The target is KlcA, an antirestriction protein from Burkholderiaceae, and the sequence used here may be one domain of it. The binder is a nanobody that faces a mostly helical site. All structures and changes in binding are computed by a model that evaluates predicted interfaces; none is measured.

Target sequence: MNQTTETHGIVATIVPEDRRMEILPRYFGKHMIRAEFAVYTAMSSLCPTYHGGFWDYVELSNGAFYMTPRLDGPLPITCDGNGYDGEMSSDAAGIVASLFAMNAMAWSTEDPHFTELYHRLLAFVPSHPEAREIFAAVD

Starting nanobody: QVQLQESGGGLVQAGGSLRLSCAASGNIKPNDNMGWYRQAPGKEREFVAGIIKFMILYADSVKGRFTISRDNAKNTVYLQMNSLKPEDTAVYYCAAPERFSLERYWGQGTQVTVSS

Modelled complex:
Amino acid sequence: MNQTTETHGIVATIVPEDRRMEILPRYFGKHMIRAEFAVYTAMSSLCPTYHGGFWDYVELSNGAFYMTPRLDGPLPITCDGNGYDGEMSSDAAGIVASLFAMNAMAWSTEDPHFTELYHRLLAFVPSHPEAREIFAAVD
Amino acid sequence: QVQLQESGGGLVQAGGSLRLSCAASGNIKPNDNMGWYRQAPGKEREFVAGIIKFMILYADSVKGRFTISRDNAKNTVYLQMNSLKPEDTAVYYCAAPERFSLERYWGQGTQVTVSS
Repeated sequence: MNQTTETHGIVATIVPEDRRMEILPRYFGKHMIRAEFAVYTAMSSLCPTYHGGFWDYVELSNGAFYMTPRLDGPLPITCDGNGYDGEMSSDAAGIVASLFAMNAMAWSTEDPHFTELYHRLLAFVPSHPEAREIFAAVD
Repeated sequence: QVQLQESGGGLVQAGGSLRLSCAASGNIKPNDNMGWYRQAPGKEREFVAGIIKFMILYADSVKGRFTISRDNAKNTVYLQMNSLKPEDTAVYYCAAPERFSLERYWGQGTQVTVSS
């Protein structure tokens, strides 16, 4: 499929309150506690103004999901490793934190499920309004 | 093409320390993942420690005893291993990513033997 010439609708849907408890087991499986904390750790490292709070879950129609903090933005985001220094919405920052966590879980667990989640979430990024910022941060 | 060379292994008594080094050469970026895995005889290779972009991760069995660090100017990652136990005996492998695939290049390995 040629994603550079078409906008294909990977649909992103905010998970309602009554389904929250099933999401992390569904997507993270037996590693869910570690994966969840990897997301929070990634966010803490990326965003100097982040100090916790409530997170939403967003399901993607291609079989992945991401987590996003409920913060008013734009948020300052820095990635020391690649020199990124900019601002993002909380939605974009959540995608970045989720990608970093999935990358970390893929390496530490060697579970191909995390590699699959990573690539499916990455496939959503080109359609995001902040794609340029997201790609720059995760590069 | 990435090439990885581990060094610093050897024989040590339980409770002792070793420092492993992994020098990387070729097409590697300073912020790419680098990590350590180990394989004991008759067992599958397991993750030990990694710097995954900016995140530092450890296997539960080594937390508080091992420390991973990186010198980006030298493209070298280090594993400081303290309070070594006989169950840490293994061949230790350095790993670096193949770009965009999360697949890994591996070094040749360095033997660590911890005697009781």

Numbering runs sequentially along each chain. The target's site includes a largely nonpolar patch around Ala42, Leu46 and Phe100, a helical stretch from Asn103 through Trp107, and nearby Thr115, Tyr118 and His119. Its loops supply the acidic Glu110 and Asp139, the last residue shown. The starting nanobody, our first working design, meets this surface with all three CDR loops and part of its framework. Every edit below is to the nanobody.

Q: What happens when P97M and F100R are made together in CDR3?

A: Predicted binding is improved. Met97 lies against the target's Trp107, as the proline did. The binder's Phe100 only grazed target His119, whereas Arg100 forms a salt bridge with target Asp139. Binder Lys53 and Arg99 also gain contacts with Asp139, while the salt bridges from binder Lys29 to Asp139 and binder Arg104 to target Glu110 disappear. A positive side chain plausibly suits this acidic end of the target, but neither edit can be credited alone. Both enter the working design.

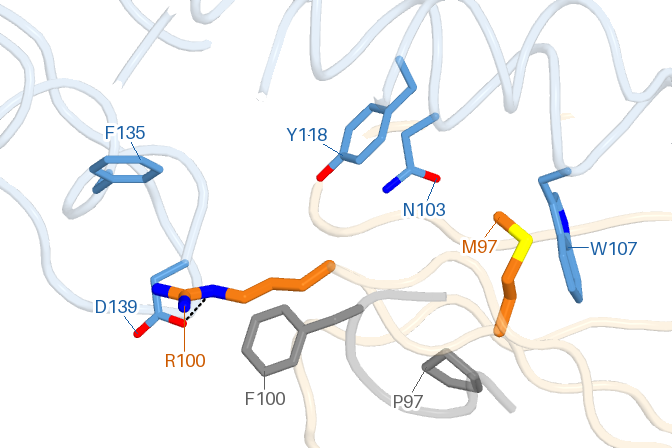
F100R and P97M near target Trp107, Tyr118 and Asp139, with old side chains in gray, new ones in orange and target residues in blue. Only one of the repeated predictions is pictured each time, with dashes for its possible hydrogen bonds; the discussion ignores those that don't recur across predictions.

Q: How does the working design respond to G50F and I52L in CDR2?

A: Predicted binding is essentially unchanged. Phe50 reaches the target's Ala104 and Trp107, which glycine could hardly do. Position 52 gives up those same two residues, as leucine turns toward target Phe100, and binder Arg104 stops resting on Trp107. The variant seems to redistribute nonpolar contact more than add to it. The working design stays as it is.

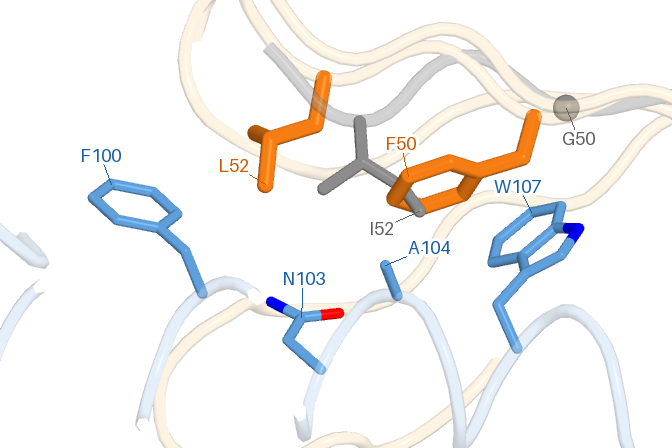
G50F and I52L beside target Phe100, Ala104 and Trp107.

Q: What does R99E do in CDR3?

A: It reduces predicted binding. Arg99 formed a salt bridge with target Asp139 and used its backbone to hydrogen-bond to target Tyr118. Glu99 makes neither interaction and puts a negative charge close to Asp139. The binder's Lys53 and Arg100 lose their bonds to that aspartate too. Charge repulsion is the likely cause, and its effects appear to spread to neighbouring contacts. Arg99 stays.

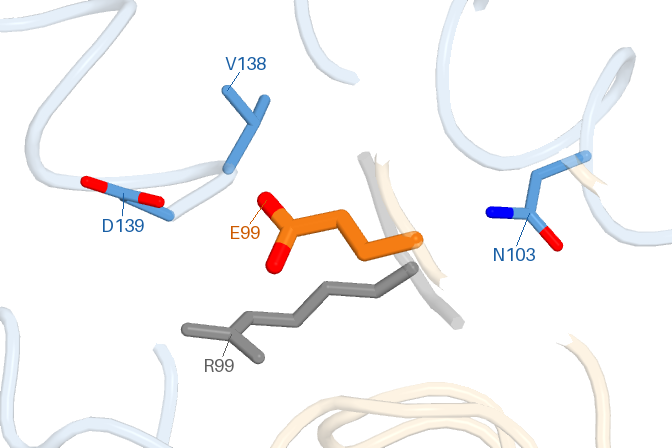
R99E with target Asn103, Val138 and Asp139.

Q: How does a variant with M97V in CDR3 fare?

A: Predicted binding is greatly reduced. Met97 sat against the target's Trp107, but with valine the model finds no reliable arrangement of the complex, so there are no new contacts to compare. Valine branches next to the backbone and may disturb the loop's shape. Shortness alone is a poor explanation, since proline reached Trp107 in the starting design. Met97 is kept.

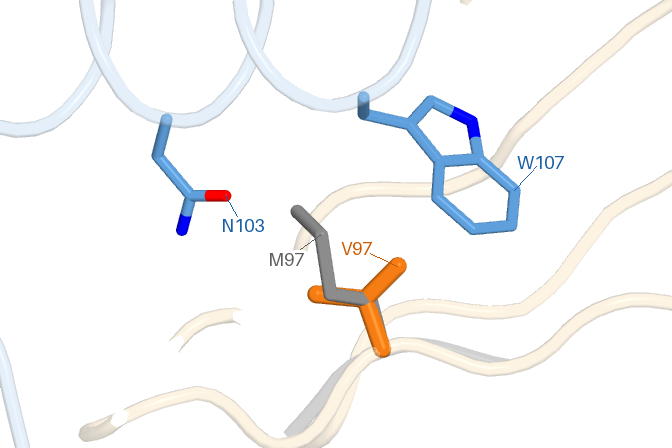
M97V beside target Asn103 and Trp107.

Q: What follows from pairing N31K in CDR1 with L102R in CDR3?

A: The pair reduces predicted binding. Lys31 makes a salt bridge with target Asp139, replacing the asparagine's hydrogen bonds to the backbone of target Gly81 and Asp139. Arg102 hydrogen-bonds to target Asn103 but abandons the leucine's packing against target Thr115 and Tyr118. Backbone bonds from binder Arg99 and Ser101 to target Tyr118 and His119 also go. The new polar contacts may not make up for a less firmly seated CDR3. Neither edit is kept.

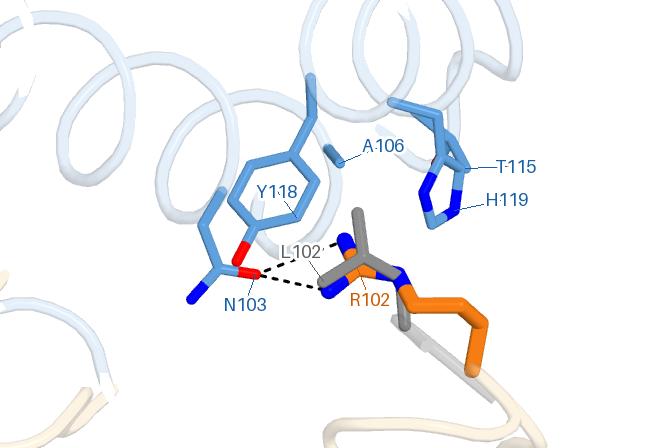
L102R among target Asn103, Thr115, Tyr118 and His119.

Q: What is the effect of G35R in CDR1 together with L102F in CDR3?

A: Predicted binding is sharply reduced. Where glycine barely reached the target, Arg35 lies on its Trp107, bonds to that residue's backbone and forms a salt bridge with its Glu110. Phe102 extends the leucine's contacts to target Asn103, Ala106 and His119. However, the binder's framework Tyr37 loses its hold on both Trp107 and Glu110. Arg35 may be crowding it out, though the two edits cannot be separated. Both are dropped.

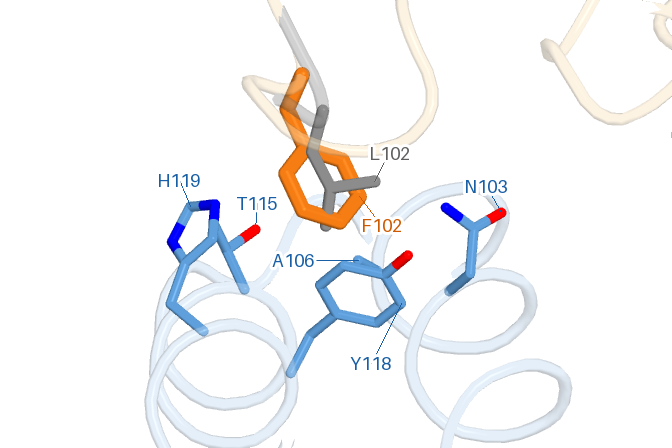
L102F with target Asn103, Ala106, Thr115, Tyr118 and His119.

Q: How do R99I and L102P affect the working design?

A: They reduce predicted binding by a large margin. The model cannot place this variant with confidence. Isoleucine cannot reproduce Arg99's salt bridge with target Asp139, and proline restricts the CDR3 backbone where Leu102 lay against target Thr115 and Tyr118. Either could be responsible, and the working design takes neither.

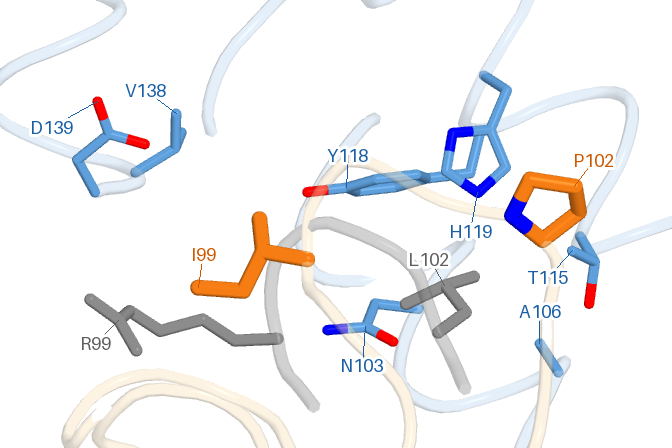
R99I and L102P near target Thr115, Tyr118 and Asp139.

Q: What comes of combining G50Y in CDR2 with L102A in CDR3?

A: Predicted binding is reduced. Tyr50 covers the target's Ala104 and Trp107, as phenylalanine did earlier. Ala102 touches target His119 but no longer reaches Thr115 or Tyr118, and binder Arg99 loses its salt bridge with target Asp139. Since a ring at position 50 was tolerated in another pairing, the shortened side chain at 102 is the likelier cause, although that is an inference. The variant is set aside.

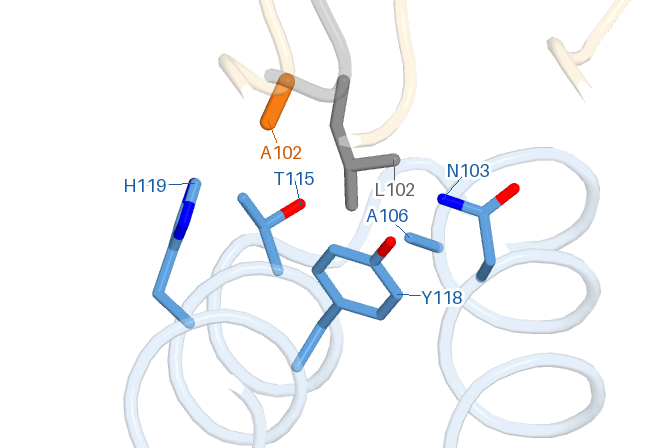
L102A beside target Thr115, Tyr118 and His119.

Q: What about G50A and I51F, side by side in CDR2?

A: These leave predicted binding about the same. Ala50 adds a small contact with target Trp107. Ile51 hardly met the target, and Phe51 finds no lasting contact. Elsewhere, binder Ile52 and Leu102 gain contact with target Asn103, while binder Arg104 loses Trp107 and binder Phe54 loses target Ala42. The gains and losses appear to cancel, and the edits are not adopted.

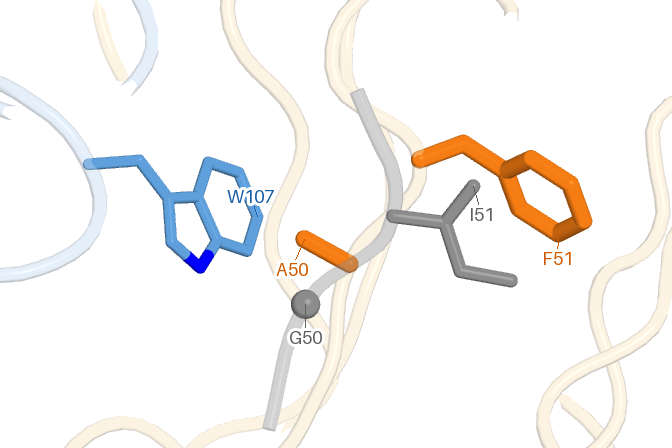
G50A and I51F near target Trp107.

Q: How does a variant with L57V in CDR2 and R104H in CDR3 compare?

A: Its predicted binding is reduced. Leu57 rested on the target's Ala104, while the shorter valine only brushes target Ser108. The binder's Arg104 hydrogen-bonded to the backbone of target Ala106 and Trp107 and lay against Trp107 and Glu110. Histidine keeps only the packing on Trp107. Both replacements seem to lack the necessary reach, and their separate costs are unknown. Leu57 and Arg104 remain.

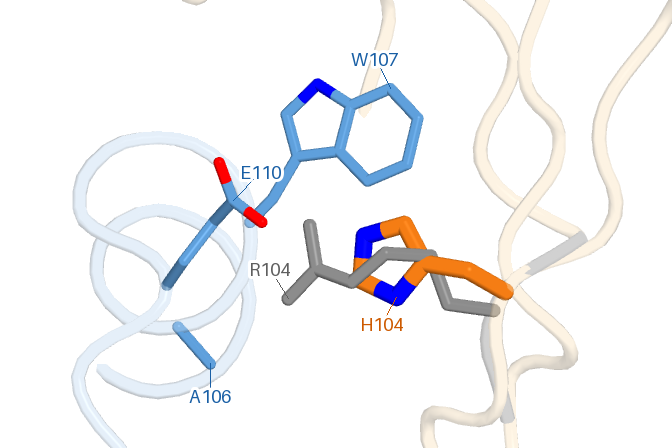
R104H with target Ala106, Trp107 and Glu110.

Q: What happens with F54I in CDR2 and A95P at the base of CDR3?

A: Predicted binding is roughly unchanged. Ile54 occupies the same target patch as the phenylalanine, formed by Ala42, Ser45, Leu46 and Phe100, and also touches Cys79. Pro95 meets target Trp107 as alanine did, although binder Tyr37 stops packing there. The patch apparently accepts an aliphatic side chain as well as an aromatic one. The working design does not change.

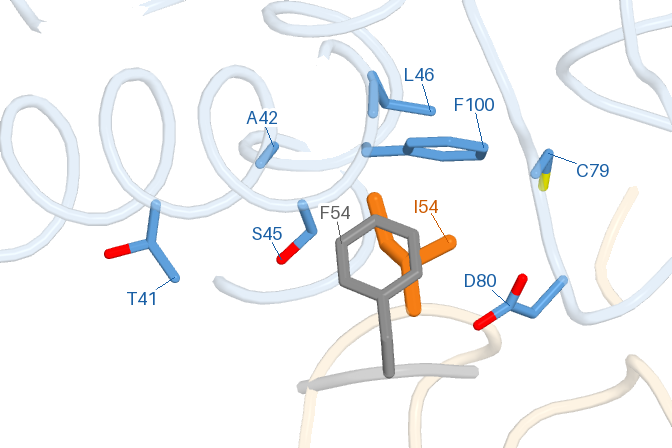
F54I against target Ala42, Ser45, Leu46, Cys79 and Phe100.

Q: What is the result of N31S in CDR1 with I52R in CDR2?

A: Predicted binding is greatly improved. Ser31 gives up the asparagine's bonds to the backbone of target Gly81 and Asp139 and keeps only faint contact. Ile52 lay on target Ala104 and Trp107; Arg52 instead runs along target Phe100 and Asn103 and hydrogen-bonds to the backbone of target Val138. Binder Arg100 gains a backbone bond to target His119, while binder Arg104 loses contacts with Trp107.

Arginine plausibly fits because its long stalk can cover nonpolar surface while its tip donates a hydrogen bond. The smaller serine may also make room, so the credit belongs to the pair. Both edits join the working design.

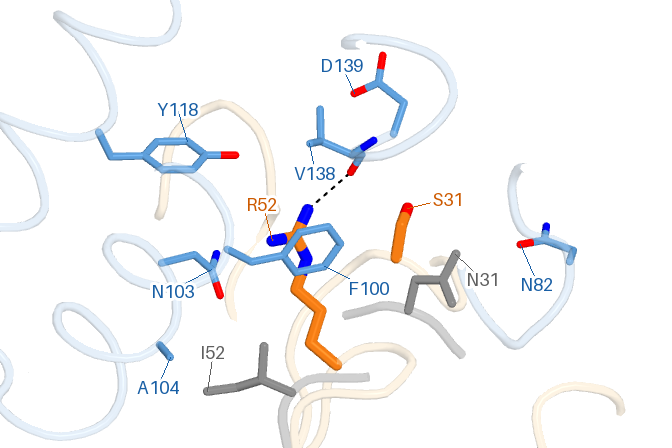
I52R and N31S near target Phe100, Asn103, Val138 and Asp139.

Q: What does R99H do in CDR3?

A: This single edit improves predicted binding. His99 keeps the backbone bond to target Tyr118 and the packing against target Asp139, exchanging the salt bridge for a hydrogen bond. Binder Leu102 now reaches target His119, and binder Arg104 recovers its contacts with target Trp107. A salt bridge is evidently not required here, and a more compact hydrogen-bonding side chain may let the loop settle better. His99 is carried forward.

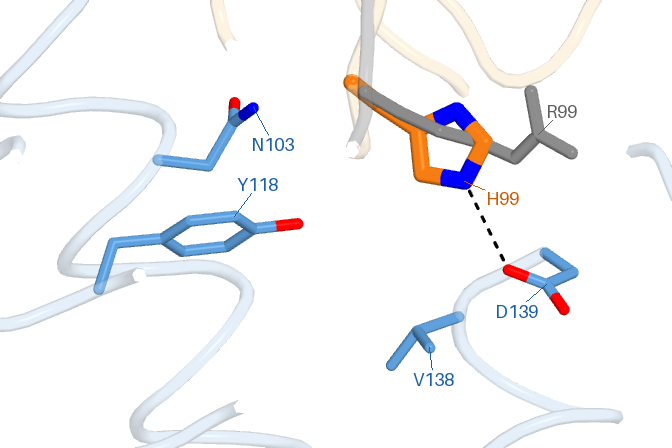
R99H with target Tyr118, Val138 and Asp139.

Q: How does R100P, at the next position in CDR3, fare?

A: Predicted binding is about unchanged. Pro100 keeps the backbone bond to target His119 but loses arginine's packing on target Phe135 and its salt bridge with Asp139. Binder His99 also lets go of its hydrogen bond to Asp139 and bonds differently to target Tyr118, while binder Ala49 gains a backbone bond to target Trp107. The salt bridge thus looks dispensable in this setting, perhaps because proline steadies the loop. The working design retains Arg100.

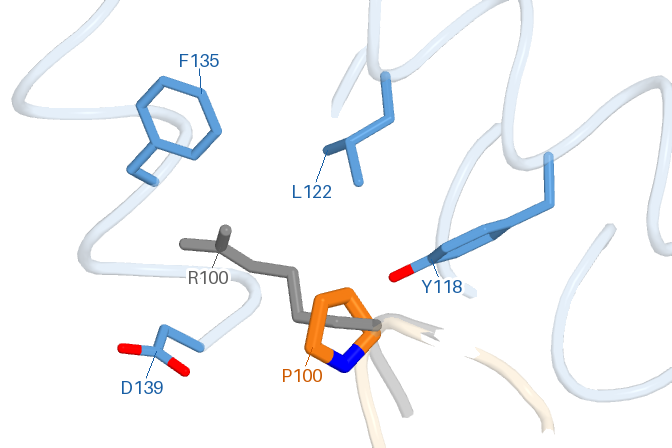
R100P near target Tyr118, Phe135 and Asp139.

Q: What follows from R52T in CDR2 and L102Y in CDR3?

A: The predicted binding is much reduced. Thr52 touches only target Ala104, losing arginine's contacts with target Phe100, Asn103 and Val138, and binder Lys53 slips off target Cys79 and Phe100. Tyr102 keeps the leucine's partners and adds target Ala106 and a hydrogen bond to Asn103. The weakened CDR2 contacts may explain the drop, but the other variant with a ring at 102 also fared poorly. Neither edit is retained.

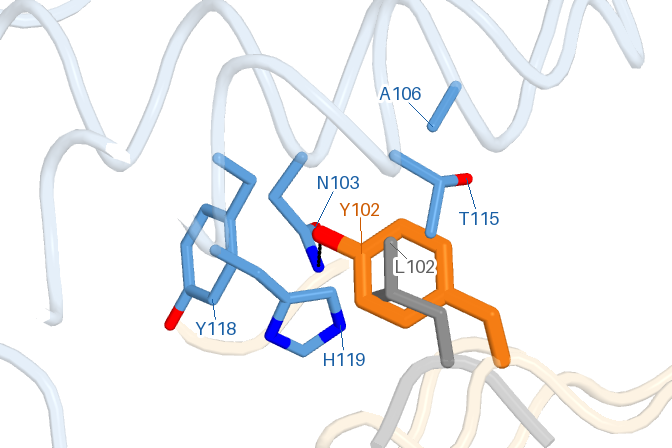
L102Y among target Asn103, Ala106, Thr115, Tyr118 and His119.

Q: What do G35F in CDR1 and H99Y in CDR3 do together?

A: They greatly reduce predicted binding. Tyr99 preserves histidine's contacts and adds a backbone bond to target Asn103. Phe35 settles on target Trp107, while binder Tyr37 stops packing there and bonds to the backbone of target Ser108 and Thr109. Binder Arg52 loses contact with Asn103. The shift of Tyr37 recalls the G35R variant and suggests crowding at position 35, though Tyr99 may contribute. Both edits are discarded.

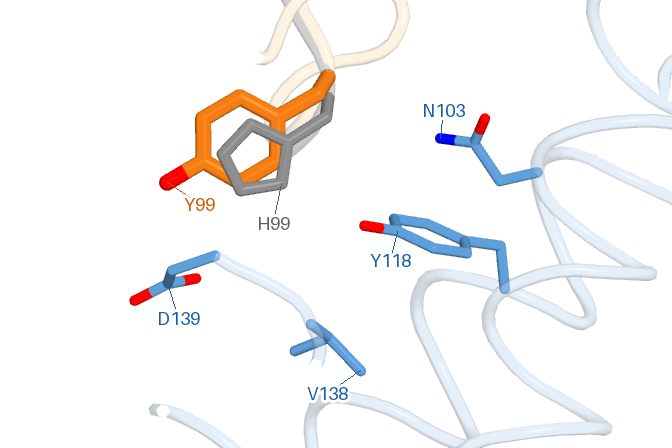
H99Y with target Asn103, Tyr118 and Asp139.

Q: How does the working design respond to R52L in CDR2 and R100V in CDR3?

A: Predicted binding is reduced. Leu52 lies on target Ala104 and Trp107, much as the original isoleucine did, and cannot make arginine's bond to target Val138. Val100 touches target Asp139 without a salt bridge, and its backbone bonds to target Tyr118 in place of His119. Binder Phe54 shifts away from target Ser45 and Leu46. Because proline was tolerated at 100, losing Arg52 is the more probable cause. Both arginines stay.

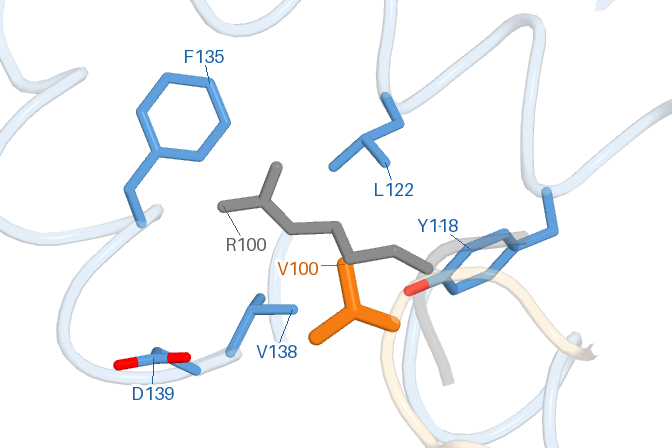
R100V near target Tyr118, Phe135 and Asp139.

The best design overall carries N31S, I52R, P97M, R99H and F100R. Its predicted binding is greatly improved over the start, and its interface is modelled with confidence.

Final nanobody: QVQLQESGGGLVQAGGSLRLSCAASGNIKPSDNMGWYRQAPGKEREFVAGIRKFMILYADSVKGRFTISRDNAKNTVYLQMNSLKPEDTAVYYCAAMEHRSLERYWGQGTQVTVSS

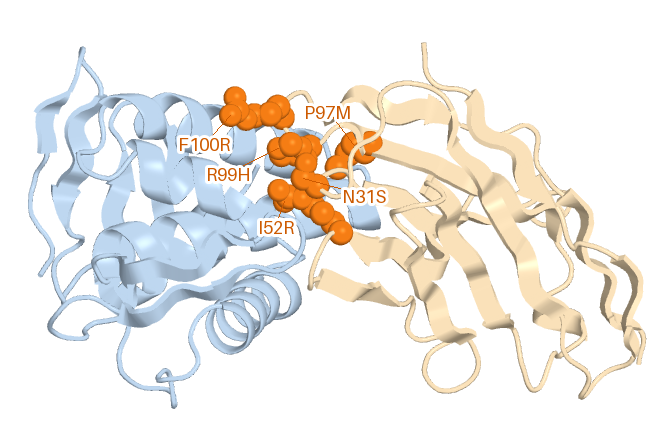
The final complex, with the target in pale blue, the binder in pale orange and the side chains that differ from the start as orange spheres.

The predictions favor a binder that surrounds the target's Trp107, here with Asn33, Tyr37, Phe47, Ala95, Met97 and Arg104. In CDR2 they favor a sizeable nonpolar side chain at 54, aromatic or aliphatic, for the target patch around Ala42, Leu46 and Phe100. They also favor arginine at 52, introduced alongside Ser31, which combines packing with a bond to the backbone of target Val138.

In CDR3, the predictions favor a compact hydrogen-bonding residue, histidine, at 99 beside target Asp139, and accept arginine or proline at 100. Leucine at 102 suits target Thr115, Tyr118 and His119: every variant replacing it fared worse, although each carried a second edit.

The clearest things to avoid in this model are a negative charge at binder position 99 and valine at 97. Paired edits also argue against bulk at 35, against replacing Arg52 with a shorter side chain, and against shortening Leu57 and Arg104 together. Extra contacts at an edited position often brought no predicted gain when established contacts nearby were lost.